Mutations in a minibinder for a Bacteroidota response regulator

A phenylalanine on a β-strand marked the binding site of the target, a response regulator transcription factor from Bacteroidota. The site continued across neighboring loops and helices and faced a helical minibinder of 74 residues.

Target sequence: MINCLLIDDEPLALQVLEDFVNRTPYLKLEGKFEEPLLALHVLETKNIDLLFLDIKMPDVSGIDFFRSLPYKPEVIFTTAYSEFAMDGFELKAMDYLLKPISFEKFVAACNRVKAFLESRTVNFKTRDYFFINAAHKLHKIFYNDIQYLEGFKDYTKIYLSNLSSPLLVLHNLKYFEELFQENEFVRIHRSYIVPIRMLNTISRKAVTIGNRSLPVSDNYRDSLFFMIQQISDGAQKRLKIEY

Starting binder sequence: DDEELKEELKTLTPQELIEGMISLIYEHMRDNPDGSGEETYEELLKILLKAWRAFSKGDKDRMIDLVMEMLDKL

Predicted starting complex, target first:
Amino acid sequence: MINCLLIDDEPLALQVLEDFVNRTPYLKLEGKFEEPLLALHVLETKNIDLLFLDIKMPDVSGIDFFRSLPYKPEVIFTTAYSEFAMDGFELKAMDYLLKPISFEKFVAACNRVKAFLESRTVNFKTRDYFFINAAHKLHKIFYNDIQYLEGFKDYTKIYLSNLSSPLLVLHNLKYFEELFQENEFVRIHRSYIVPIRMLNTISRKAVTIGNRSLPVSDNYRDSLFFMIQQISDGAQKRLKIEY
Amino acid sequence: DDEELKEELKTLTPQELIEGMISLIYEHMRDNPDGSGEETYEELLKILLKAWRAFSKGDKDRMIDLVMEMLDKL
Repeated sequence: MINCLLIDDEPLALQVLEDFVNRTPYLKLEGKFEEPLLALHVLETKNIDLLFLDIKMPDVSGIDFFRSLPYKPEVIFTTAYSEFAMDGFELKAMDYLLKPISFEKFVAACNRVKAFLESRTVNFKTRDYFFINAAHKLHKIFYNDIQYLEGFKDYTKIYLSNLSSPLLVLHNLKYFEELFQENEFVRIHRSYIVPIRMLNTISRKAVTIGNRSLPVSDNYRDSLFFMIQQISDGAQKRLKIEY
Repeated sequence: DDEELKEELKTLTPQELIEGMISLIYEHMRDNPDGSGEETYEELLKILLKAWRAFSKGDKDRMIDLVMEMLDKL
């Protein structure tokens, strides 16, 4: 099943697209919205694989809206104007559907999305950074600057290579475990999350990152070793693993 | 302080300012999964809409002020 959203300021356009989705067995409609900012709740709380997005809307361009999403689903733009095809190419849109949309063109575009999603791309990175609120400041944090995370009461300490003191964020480690991609960060202890790229040695009781040793607890040991099995052979060969 | 934060925000593009504001809204939603933050959520969306309007006019200084306003609500 491919979970999809519809965003178009025209109710009739939404009704046509909804009918087409309902007639396409592998699509599941998770919501439809005339106002793109109202879709943010579903984009965050549901696993949305595909977004049908009108380009020309009041106040908010569909292209600029899509560029601003912290986590981007695949997108099919809908438009009355063929001139926007170049912008969608830059954004790696799966397709453009020129209004009025025929069912045949809709299905053809959806079939390309289905084939793409089934090809399963491993280890692709959608973004080099994330934004987070810490002490009422908006911080832009690059994943490659993270040395490790440490749980500390109601806070998490984020140790960054570009700062001498950790960044204190009012979230627990579970928040970051859910925020981070599983193939790039691993939880090794109730108190520690580490980037896989930082690991030098791994044993049953500890890992090393740089000149630092961090404990591995019993509850996280099996998932750590399972995760290490999933990384590329080149990365595995760089690690010193003590079983 | 506010002046130091404003200087840091000036290093971000208008698109990044909007992305940051959406990220703040997502953070609020993750902190309130049971819907307890509905009033705050609605206020954050109103601020974001104003920021989109400022974005359309190329008014980055207004956008920075709106980021500061959003942070004050959180």

That phenylalanine, target F131, met binder L12, E19 and S23. Binder helix 2 spanned the site, helix 3 lay against target L37 and V60, and helices 1 and 4 approached target K137. All structures and outcomes here were computed by a predictive model, not measured in an assay.

Each design was made from the working design, the best up to that point, and compared with it. Mutations always refer to the binder.

1. W52N replaced a helix 3 tryptophan that rested against target L37, V60, D64, F65 and S68. The variant's predicted binding fell far short of the working design's. No reliable complex emerged, probably because a small polar amide could not cover this largely hydrophobic patch.

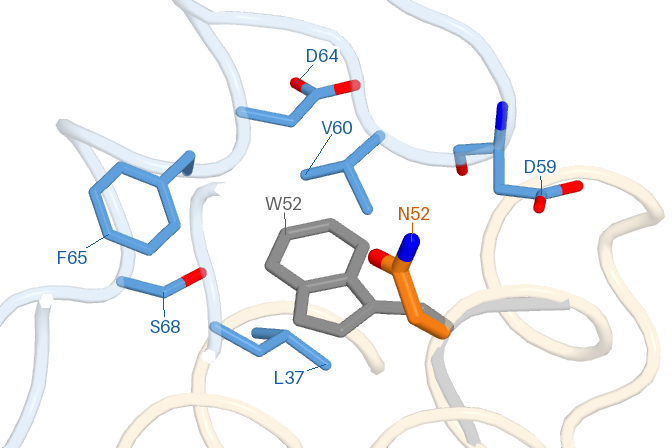
W52N overlaid on the earlier pose near target L37, V60 and F65, with the old side chain gray, the new one orange and target residues blue. Only one of the repeated predictions is pictured each time, with dashes for its possible hydrogen bonds; the discussion ignores those that don't recur across predictions.

2. L71M changed a helix 4 leucine that touched target H136 and K137. The variant was predicted to bind less strongly and was set aside. Methionine also reached target L138, but binder L5 lost target K137 and binder E19 lost target P70. The longer side chain may have disturbed the fit elsewhere.

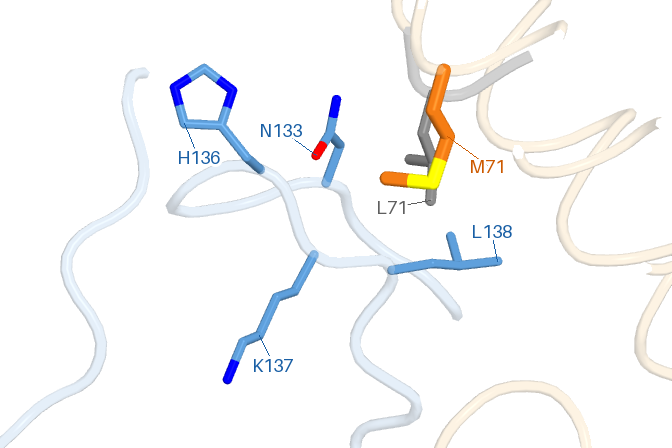
L71M with target N133, H136, K137 and L138.

3. G20A added a methyl group in helix 2, where glycine only grazed target F131 and L138. Modelled binding after the mutation was weaker, so glycine stayed. Alanine made fuller contact with both residues, but may have crowded a spot where the helix needed to sit close.

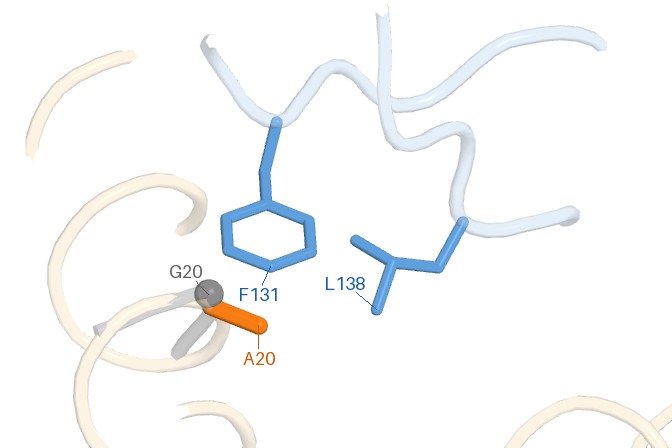
G20A with target F131 and L138.

4. L24K put lysine in place of a helix 2 leucine lying against target N133 and L138. Scored against the target, the variant showed a large loss in predicted affinity. It could not be placed with confidence, plausibly because burying a charge against target L138 was costly.

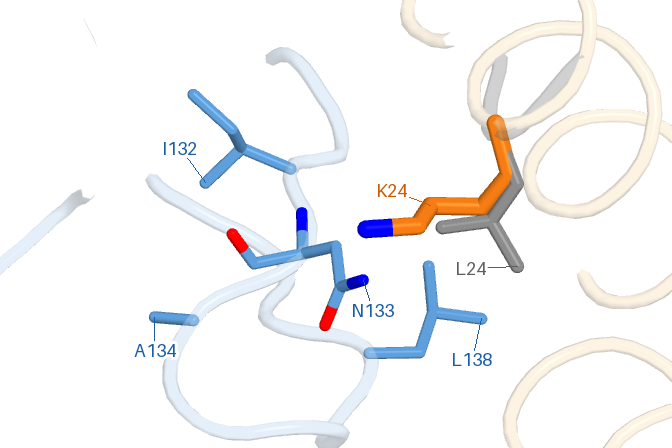
L24K overlaid on the earlier pose near target N133 and L138.

5. F55N replaced a helix 3 phenylalanine that contacted target D64. Computed affinity hardly departed from that of the working design, which was retained. Asparagine made no lasting contact, and binder S56 lost its hydrogen bond to the target D59 backbone. New contacts may have compensated: binder L49 met target D59, while binder L71 met target N133 and formed a backbone hydrogen bond with target H136.

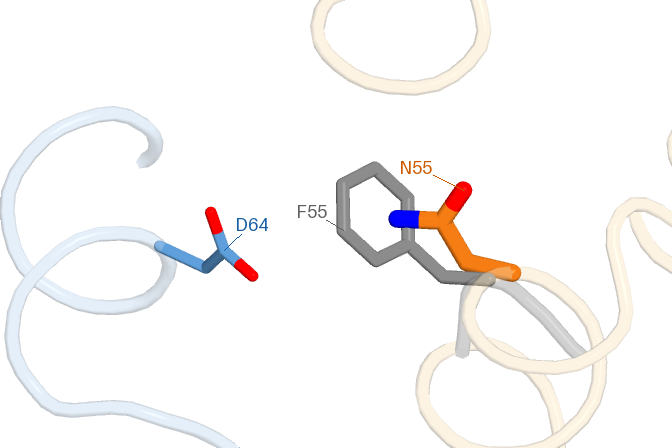
F55N beside target D64.

6. L71V shortened the leucine next to target H136 and K137. In predicted binding, the variant underperformed the working design. Valine apparently lacked the reach to hold the target, and binder L12, E19 and L24 lost contact with target F131, P70 and N133, respectively.

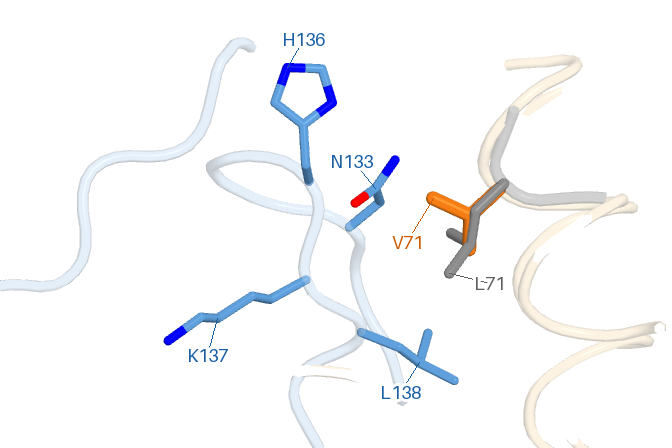
L71V with target N133, H136, K137 and L138.

7. I22S substituted serine for a helix 2 isoleucine nestled among target L40, S68 and P70. The variant was predicted to bind far less strongly. Its bound position was uncertain, but serine was probably too small and polar for the surface formed by the target's leucine and proline.

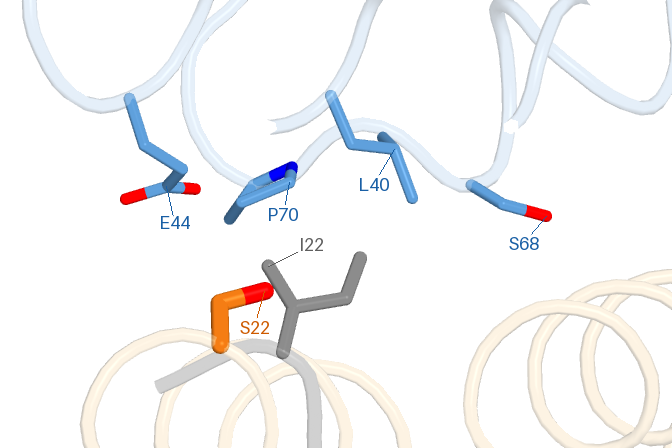
I22S among target L40, S68 and P70.

8. R53L removed a helix 3 arginine that formed a salt bridge with target D59. Computed binding after the change was much weaker. No dependable arrangement was found. Leucine cannot pair with a carboxylate, which suggested that the salt bridge had helped position the helix.

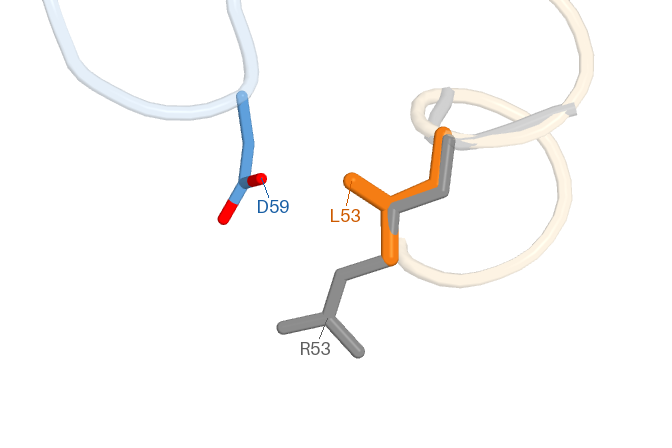
R53L overlaid on the earlier pose beside target D59.

9. S23Y enlarged a helix 2 serine that touched target F131. Assessed against the target, the variant showed a steep drop in modelled affinity. The complex became uncertain, perhaps because there was no room for a tyrosine ring so near the target's strand.

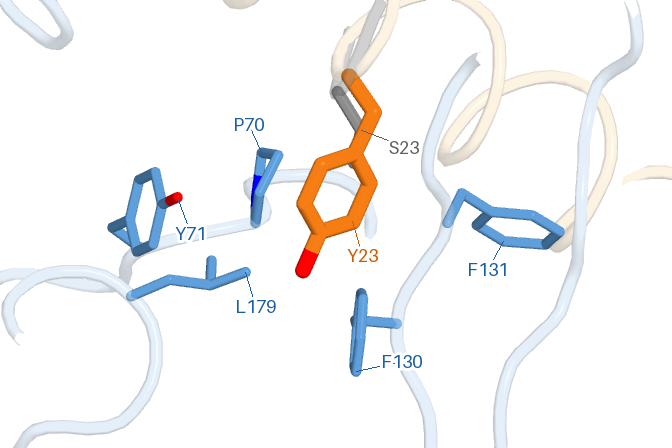
S23Y with target P70, Y71, F131 and L179.

10. E27N altered a helix 2 glutamate that lay against target N133 and H171, hydrogen-bonding to the N133 backbone and to H171. Predicted affinity declined sharply from that of the working design. No trustworthy binding mode remained. Asparagine, shorter and uncharged, probably could not bridge the same partners.

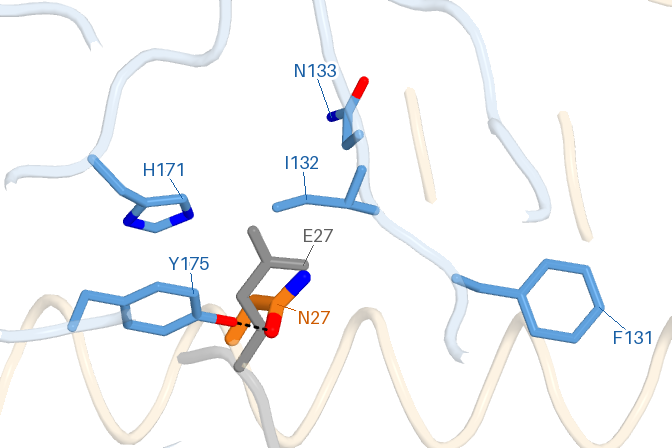
E27N with target N133, H171 and Y175.

11. I22R exchanged the isoleucine among target L40, S68 and P70 for arginine. The variant's computed binding lagged far behind the working design's. As with serine, the binder had no reliable placement. The two results suggested that this site needed a nonpolar side chain of moderate size.

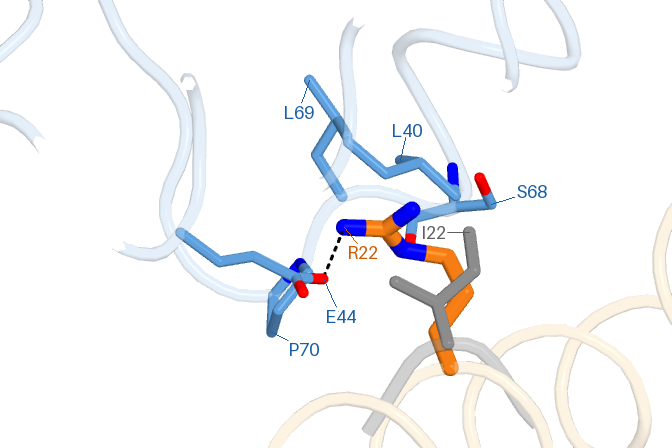
I22R among target L40, E44, S68 and P70.

12. Q15I+I18L changed the start of helix 2. Glutamine had touched target R67 and hydrogen-bonded to the target D64 backbone, while isoleucine had rested on target S68. The variant was predicted to bind far more strongly and became the working design. Binder I15 lay against target D64 and R67, binder L18 only brushed target S68, and binder R30 stopped packing against target E44. Nonpolar packing at position 15 or leucine's preference for helices may have helped, but neither mutation was tried alone.

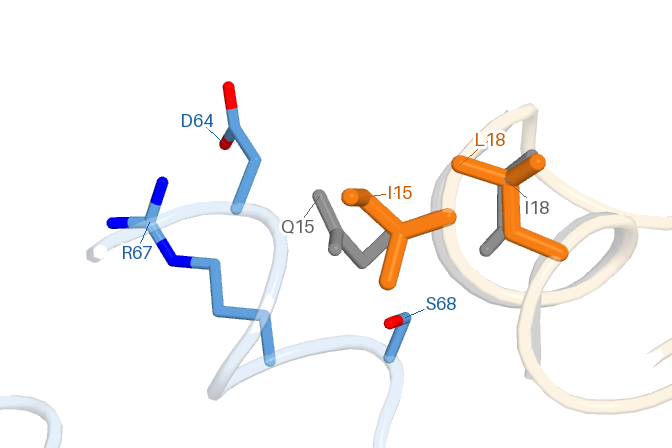
Q15I+I18L with target D64, R67 and S68.

13. L5Q replaced a helix 1 leucine that contacted target K137. Modelled binding afterward was stronger, and the mutation was carried forward. Glutamine kept the contact, and binder R30 again packed against target E44. A polar amide may have been a better neighbor for the charged lysine, although no new hydrogen bond appeared.

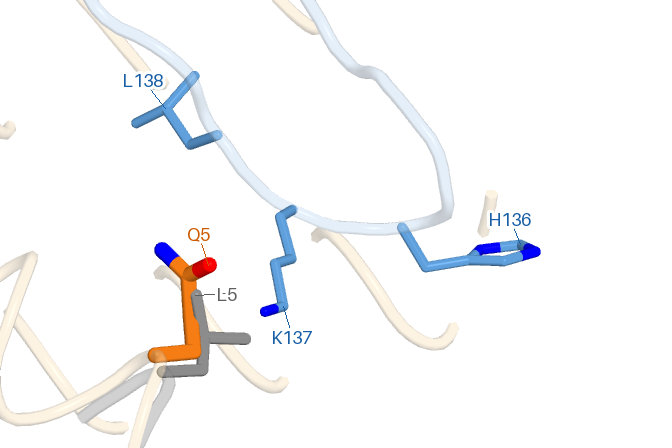
L5Q with target H136, K137 and L138.

14. D31Q lengthened and neutralized a helix 2 aspartate that, in this working design, only skimmed target H171. Scored against the target, the variant showed essentially no change in predicted affinity and was not adopted. Glutamine lay against target H171 and hydrogen-bonded to it and to the target L170 backbone. The added contacts did not explain the level result.

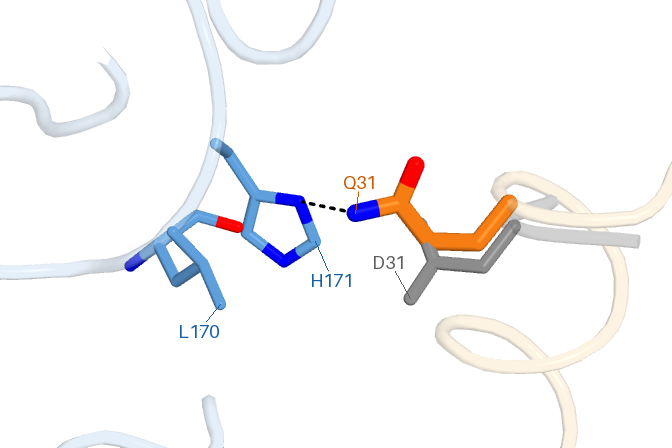
D31Q with target L170 and H171.

15. F55M+L71P replaced both the phenylalanine against target D64 and the leucine against target H136 and K137. Computed affinity declined greatly from that of the working design. Methionine just grazed target S68, proline held no steady contact, and the binder shifted. Binder I15 left target D64 and R67 for P70, binder I22 and I25 met target L38, and binder E19 lost target S68. Proline may have distorted helix 4, but the effects of the two mutations were not separated.

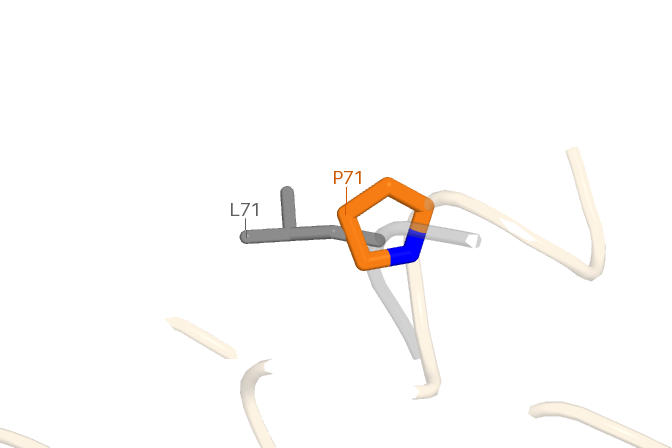
L71P, with the earlier binder overlaid on the new pose and no target residue near enough to draw.

16. W52F put a smaller aromatic ring in place of the tryptophan against target L37, V60, D64, F65 and S68. In predicted binding, the variant outperformed the working design, and it took that design's place. Phenylalanine kept all those partners except S68, against which binder L18 now settled. Binder R53 gained packing with target D59, while binder R30 lost it with target E44. Unlike asparagine, phenylalanine probably preserved the hydrophobic cover, while letting its neighbors sit closer.

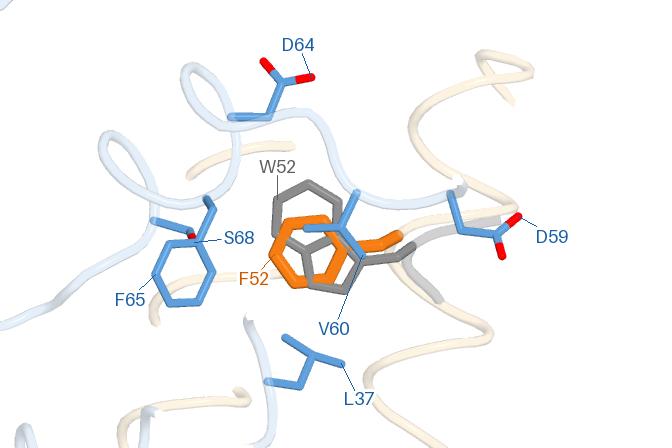
W52F with target L37, V60, D64, F65 and S68.

17. D31N neutralized the aspartate, which by now hydrogen-bonded to target H171. The variant was expected to bind about as strongly, so aspartate stayed. Asparagine made only glancing contact with target H171 and Y175. Together with D31Q, this suggested that hydrogen bonding here contributed little overall.

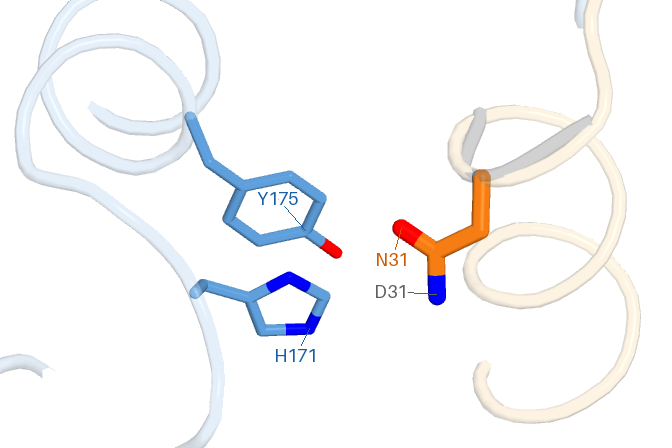
D31N with target H171 and Y175.

The best design carried L5Q+Q15I+I18L+W52F. Its interface was modelled with confidence, and its predicted binding was far stronger than that of the starting binder.

Final binder sequence: DDEEQKEELKTLTPIELLEGMISLIYEHMRDNPDGSGEETYEELLKILLKAFRAFSKGDKDRMIDLVMEMLDKL

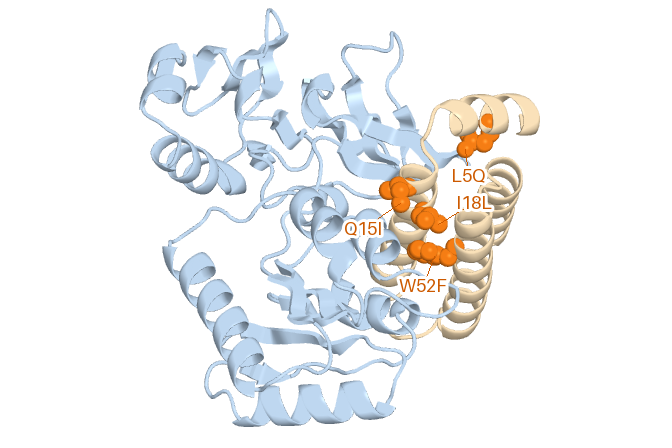
The whole final complex, with the target pale blue, the binder pale orange and the side chains that differ from the start as orange spheres.

The predictions favored a binder with well-fitted hydrophobic side chains: isoleucine at 22 against target L40 and P70, leucine at 24 against target L138, and an aromatic ring at 52, preferably phenylalanine, against target L37, V60 and F65. At 71, beside target H136 and K137, they preferred leucine to methionine or valine. They also favored charged anchors, with binder E27 reaching target N133 and H171 and binder R53 pairing with target D59. Binder I15 and L18 were preferred as a pair, as was glutamine at 5 beside target K137. Position 31 tolerated either amide, and position 55 tolerated asparagine.

The predictions argued against polar replacements at binder positions 22, 24 and 52, loss of either charged anchor, added bulk at 20 or 23 opposite target F131, and probably proline at 71. They appeared to reward a side chain that fitted its site more than one that merely added contacts.